# Mutating a minibinder against Pseudonocardia GlcG

The target is the GlcG protein of Pseudonocardia: MCNRFASVNAQPTEKEGLMNQSSALTVDLALQLVRSTLEIAAAETTGVAVVVVDSGGRVVSGARADGVGWVNWEVATRKAVAAATLGAPTHAVRAMASEDPVLAAAVDGVEQVLVVPGGFPVRAGDATVGGIGIAGGHYTQDQQIGEKALAAAASS

The starting minibinder is: SELEELIRKAEEFAERTENEELRKIARSLAEYLKELKDIVDEEPSSARDQQIAVILLLLAAGIEKMEELGFPDEDFAEFKSRVRRIIEELRQ

None of these binders has been made or tested, and all structures and binding effects are computed predictions.

1. Lys24, in the binder's second helix, lies against the target's Pro101. Will the target be bound less tightly after mutating Lys24 to Phe? Yes, far less tightly, by prediction. The variant has no reliable docking position, so its contacts cannot be read. A rigid ring may fit poorly where a flexible, charged chain could bend toward water. The starting design remains the parent, the best so far, on which each round builds.

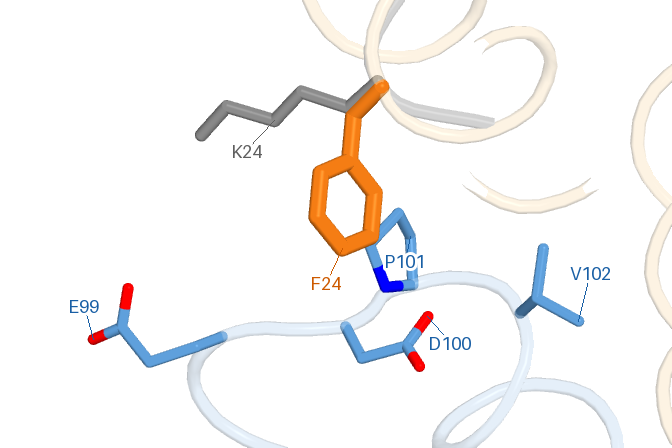
Lys24 to Phe, overlaid on the parent's pose near target Asp100, Pro101 and Val102, with the old side chain gray, the new one orange and target residues blue. Each close-up shows one of several predicted models, with close polar atoms joined by dashes; only those that persist from model to model count as bonds in the text.

2. The binder's neighboring Ile25 rests on target Pro101 and Val102. Is it true that mutating Ile25 to Thr would impair recognition? Not true; recognition is predicted to improve. Threonine only grazes those residues, so the contacts do not explain the gain. Perhaps a smaller, more polar side chain lets the helix settle more comfortably. Thr25 is carried forward.

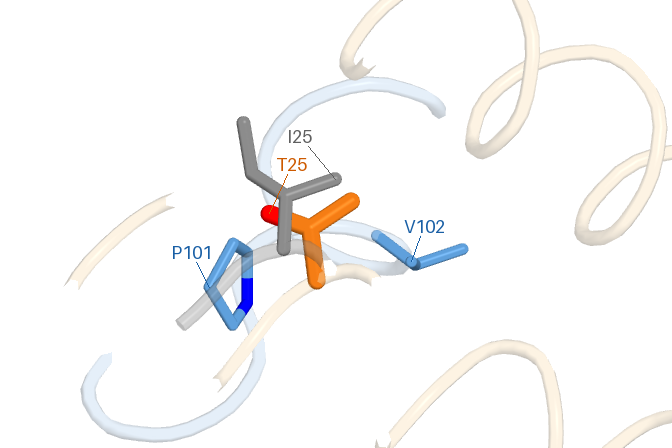
Ile25 to Thr beside target Pro101 and Val102.

3. Leu58, in the binder's third helix, nestles against Val102 and Leu103 on a target helix. What would you expect from mutating Leu58 to Phe? Expect much weaker binding. The ring keeps Leu103 and reaches Leu86 and Ala106 but leaves Val102, while binder Ala47 and Gln50 lose their packing on target Asp126 and Thr128. Phenylalanine suits the hydrophobic surroundings, but its bulk probably levers the helix away. Leu58 stays.

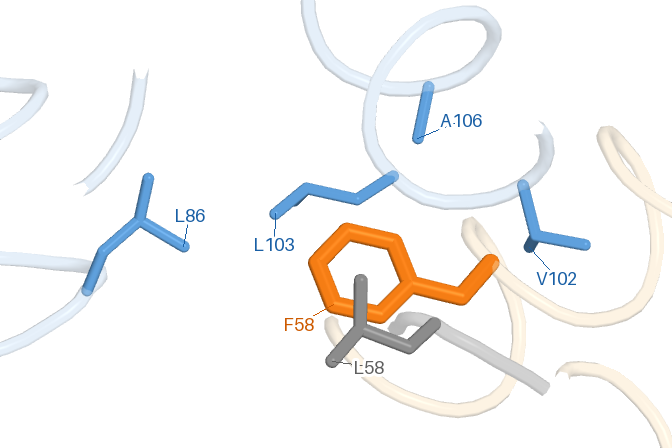
Leu58 to Phe among target Leu86, Val102, Leu103 and Ala106.

4. Gln50, also in the third helix, packs against Thr128 on a target strand and hydrogen-bonds to its backbone. How would you characterise the outcome of mutating Gln50 to Arg? Binding is predicted to be impaired. Arginine meets target Ser55 instead, and the hydrogen bond is gone. Binder Tyr32, Ala47 and Val54 also lose their packing on target Asp100, Asp126 and Leu86, respectively. Glutamine's shorter, neutral side chain seems to help hold the binder in register, and it is kept.

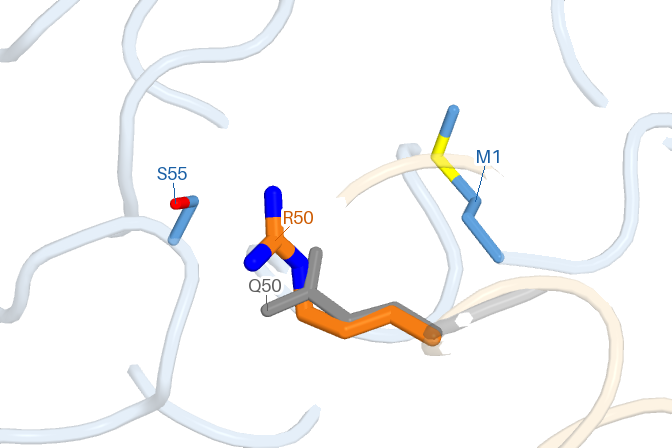
Gln50 to Arg near target Met1 and Ser55, with the parent overlaid on the new pose.

5. Ser46, near the start of the binder's third helix, just brushes target Ala127. If Ser46 to Ile were the only difference from the parent, would binding remain the same? No, it is predicted to increase. Isoleucine packs properly against Ala127, probably covering nonpolar surface that the small, polar serine leaves exposed. The parent now carries both Thr25 and Ile46.

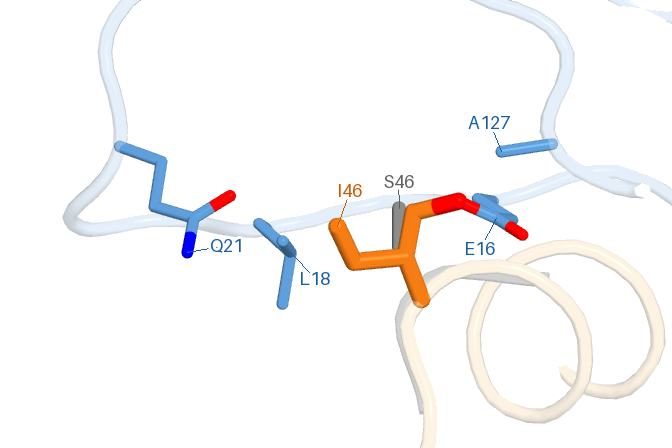
Ser46 to Ile near target Glu16, Leu18, Gln21 and Ala127.

6. Ile7, in the binder's first helix, makes no lasting contact with the target. Will the target be bound less tightly after mutating Ile7 to Val? No, about equally tightly in the prediction. Valine also stays clear of the target, and the fold apparently tolerates a slightly shorter branched side chain. The parent keeps Ile7.

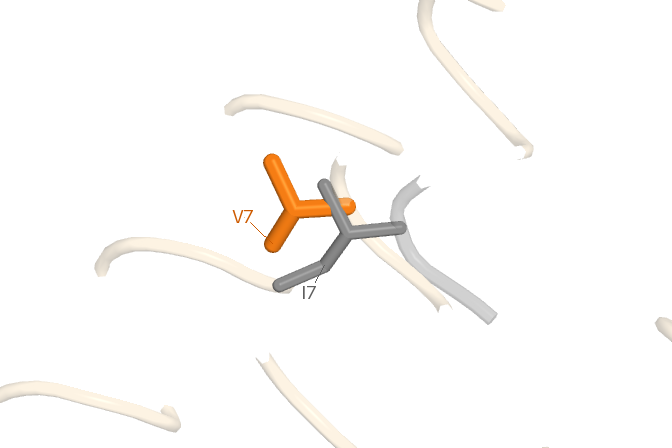
Ile7 to Val, with no target residue close enough to draw.

7. Asp41 sits in the loop between the binder's second and third helices, without a consistent target contact. Is it true that mutating Asp41 to Glu would impair recognition? Not true; predicted recognition stays roughly steady. Glutamate preserves the negative charge, and its extra length finds no partner on the target. Asp41 is retained.

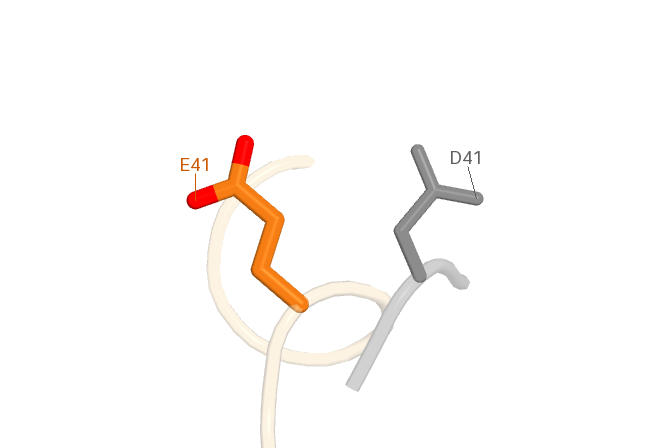
Asp41 to Glu, with no target residue near enough to show.

8. Ile39, at the end of the binder's second helix, has no regular partner on the target. What would you expect from mutating Ile39 to Leu? Expect roughly unchanged binding. Leucine gains no contact, and exchanging hydrophobic side chains of equal size probably leaves the binding face undisturbed. The parent is unchanged.

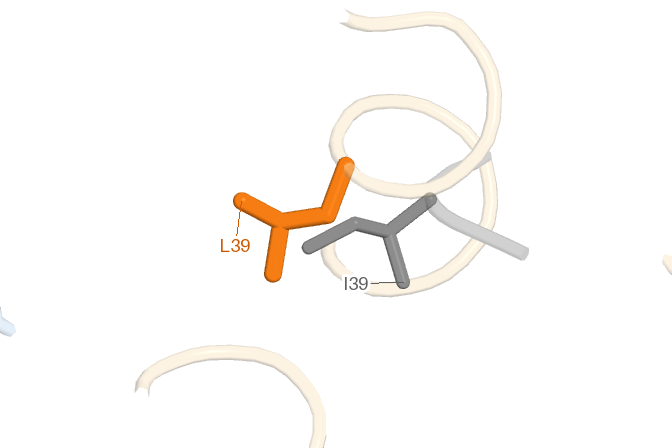
Ile39 to Leu, with no target residue in drawing range.

9. Ala47, in the binder's third helix, sits against Asp126 in a target loop. How would you characterise the outcome of mutating Ala47 to Lys? Modelled binding is impaired. Lysine still touches Asp126, but the binder shifts and its Gln50 no longer packs on target Thr128. Although opposite charges attract, the long side chain seems to need more room than this spot offers. Ala47 stays.

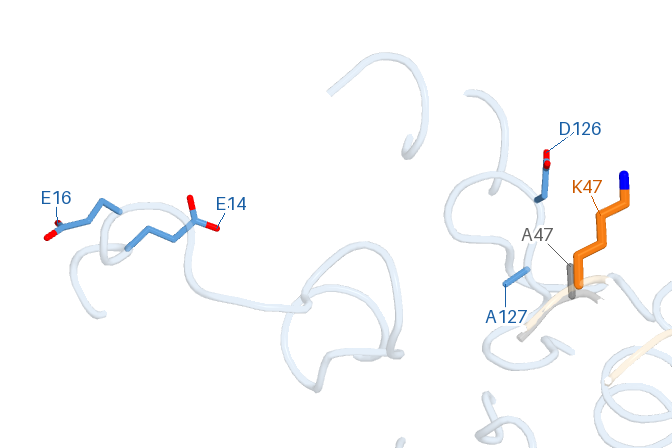
Ala47 to Lys near target Glu14, Glu16, Asp126 and Ala127.

10. Val54, midway along the binder's third helix, packs against target Leu86. If Val54 to Asn were the only difference from the parent, would binding remain the same? No, it is predicted to decrease sharply. Asparagine makes only glancing contact with Thr85 and Leu86. A polar amide is a poor partner for leucine and is costly to withdraw from water, which likely accounts for the drop. Val54 is kept.

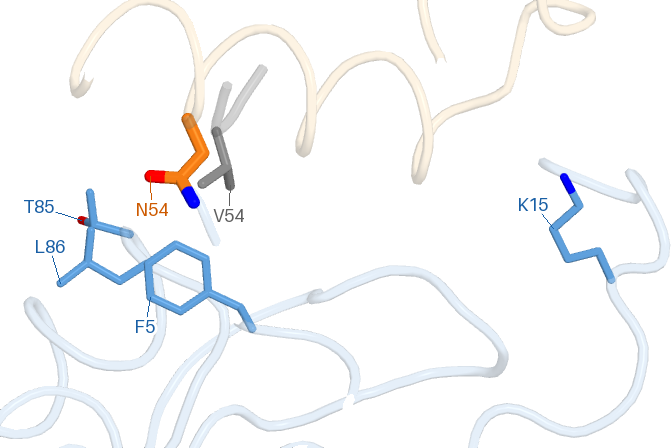
Val54 to Asn near target Phe5, Lys15, Thr85 and Leu86.

11. The parent still has Ala47 against target Asp126. Will the target be bound less tightly after mutating Ala47 to Ile? Yes, far less tightly in the model, which finds no convincing placement for the binder. Since both charged lysine and hydrophobic isoleucine fare worse than alanine, size is the likely shared problem, and isoleucine's branching near the backbone may make crowding harder to escape. The mutation is dropped.

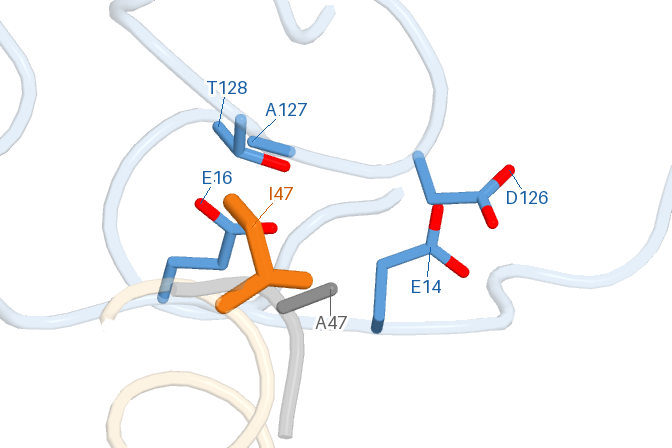
Ala47 to Ile, overlaid on the parent's pose near target Asp126, Ala127 and Thr128.

12. Leu57, in the binder's third helix, leans on Val110 in a target loop. Is it true that mutating Leu57 to Arg would impair recognition? True; predicted recognition is severely impaired. Arginine gives up Val110 and merely skims Thr85. The likely cost is trading hydrophobic packing for a charge with no evident partner. Leu57 remains.

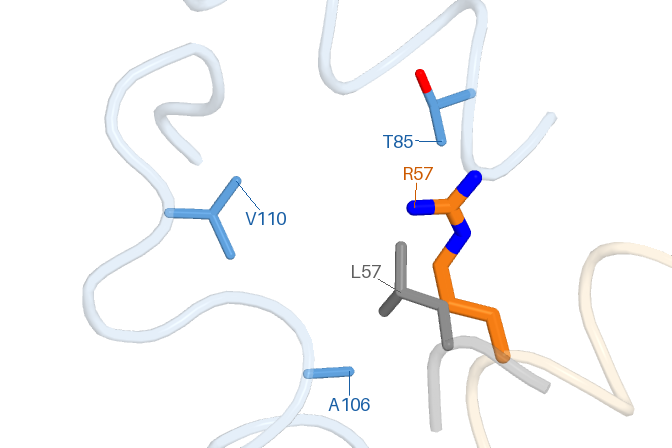
Leu57 to Arg near target Thr85, Ala106 and Val110.

13. Ala61, a turn further along the same helix, fits against target Ala105 and Ala106. What would you expect from mutating Ala61 to Val? Expect much weaker binding. Valine touches both alanines and adds Val102, but binder Lys65 loses its contact with Ala105. Facing alanines let helices approach closely, so two extra methyl groups probably act as a wedge. The parent keeps Ala61.

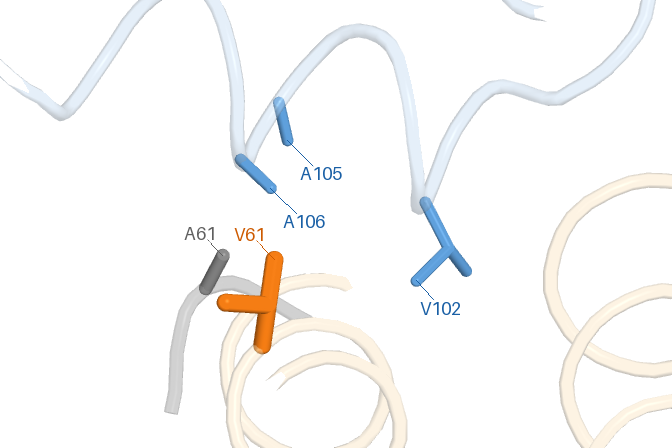
Ala61 to Val against target Val102, Ala105 and Ala106.

14. The parent's Leu57 still rests on target Val110. How would you characterise the outcome of mutating Leu57 to Phe? Computed binding is about unchanged. The ring keeps Val110 and adds Leu86 and Ala106, while binder Ala61 loses its packing on target Ala105, so gains and losses may cancel. Taken with arginine, this suggests that nonpolar character matters more here than exact size. Leu57 is retained.

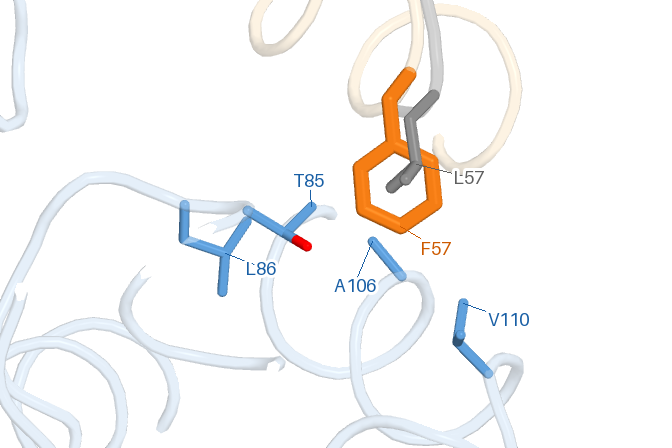
Leu57 to Phe among target Thr85, Leu86, Ala106 and Val110.

15. The parent's Leu58 packs against target Val102 and Leu103. If Leu58 to Tyr were the only difference, would binding remain the same? No, it is predicted to decrease. Like phenylalanine, tyrosine contacts Leu86, Leu103 and Ala106 but leaves Val102, suggesting that aromatic rings fit this site less well than leucine. The drop is smaller than in round 3, though the parent has since gained Ile46, so the hydroxyl cannot be credited. Leu58 stays.

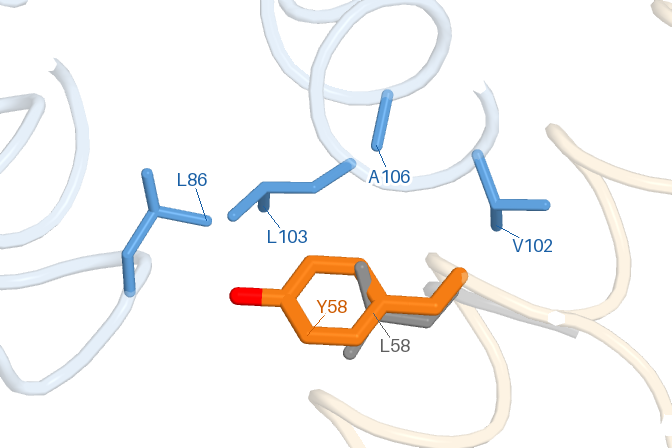
Leu58 to Tyr among target Leu86, Val102, Leu103 and Ala106.

The best design combines Ile25 to Thr with Ser46 to Ile. It has a confidently modelled interface and is predicted to bind far better than the start. Its sequence is: SELEELIRKAEEFAERTENEELRKTARSLAEYLKELKDIVDEEPSIARDQQIAVILLLLAAGIEKMEELGFPDEDFAEFKSRVRRIIEELRQ

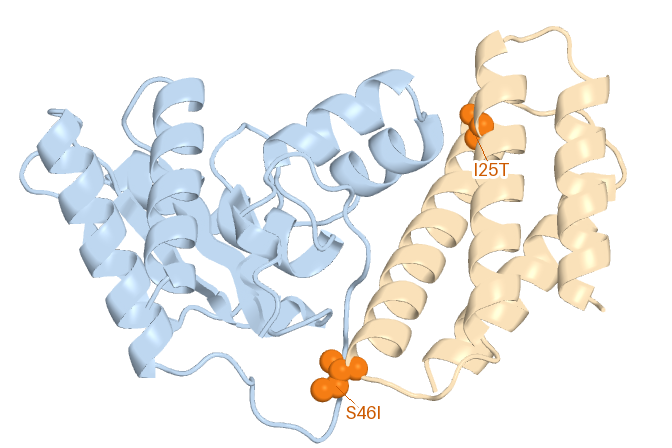
The final complex, with the target pale blue, the binder pale orange and the side chains that differ from the start as orange spheres.

Against this target, the predictions favor closely fitted nonpolar side chains along the binder's third helix: Ile46 on target Ala127, Val54 on Leu86, Leu57 (or Phe) on Val110, and Leu58 on Val102 and Leu103. They favor alanine at binder positions 47 and 61, facing target Asp126 and the Ala105–Ala106 pair, and glutamine at 50 to hydrogen-bond with the backbone of target Thr128.

In the second helix, they favor Lys24 against target Pro101 and the smaller threonine at 25. Binder Ser28 and Tyr32 hydrogen-bond to target Asp100 and pack on Val102, and the third helix's Lys65 rests on target Ala105, though no round varies these three.

The predictions argue against aromatic rings at binder positions 24 and 58, added bulk at 47 and 61, arginine at 50, and polar or charged replacements at 54 and 57. Conservative swaps away from the interface offer no clear predicted gain, and extra contacts are a poor bargain when they dislodge existing ones.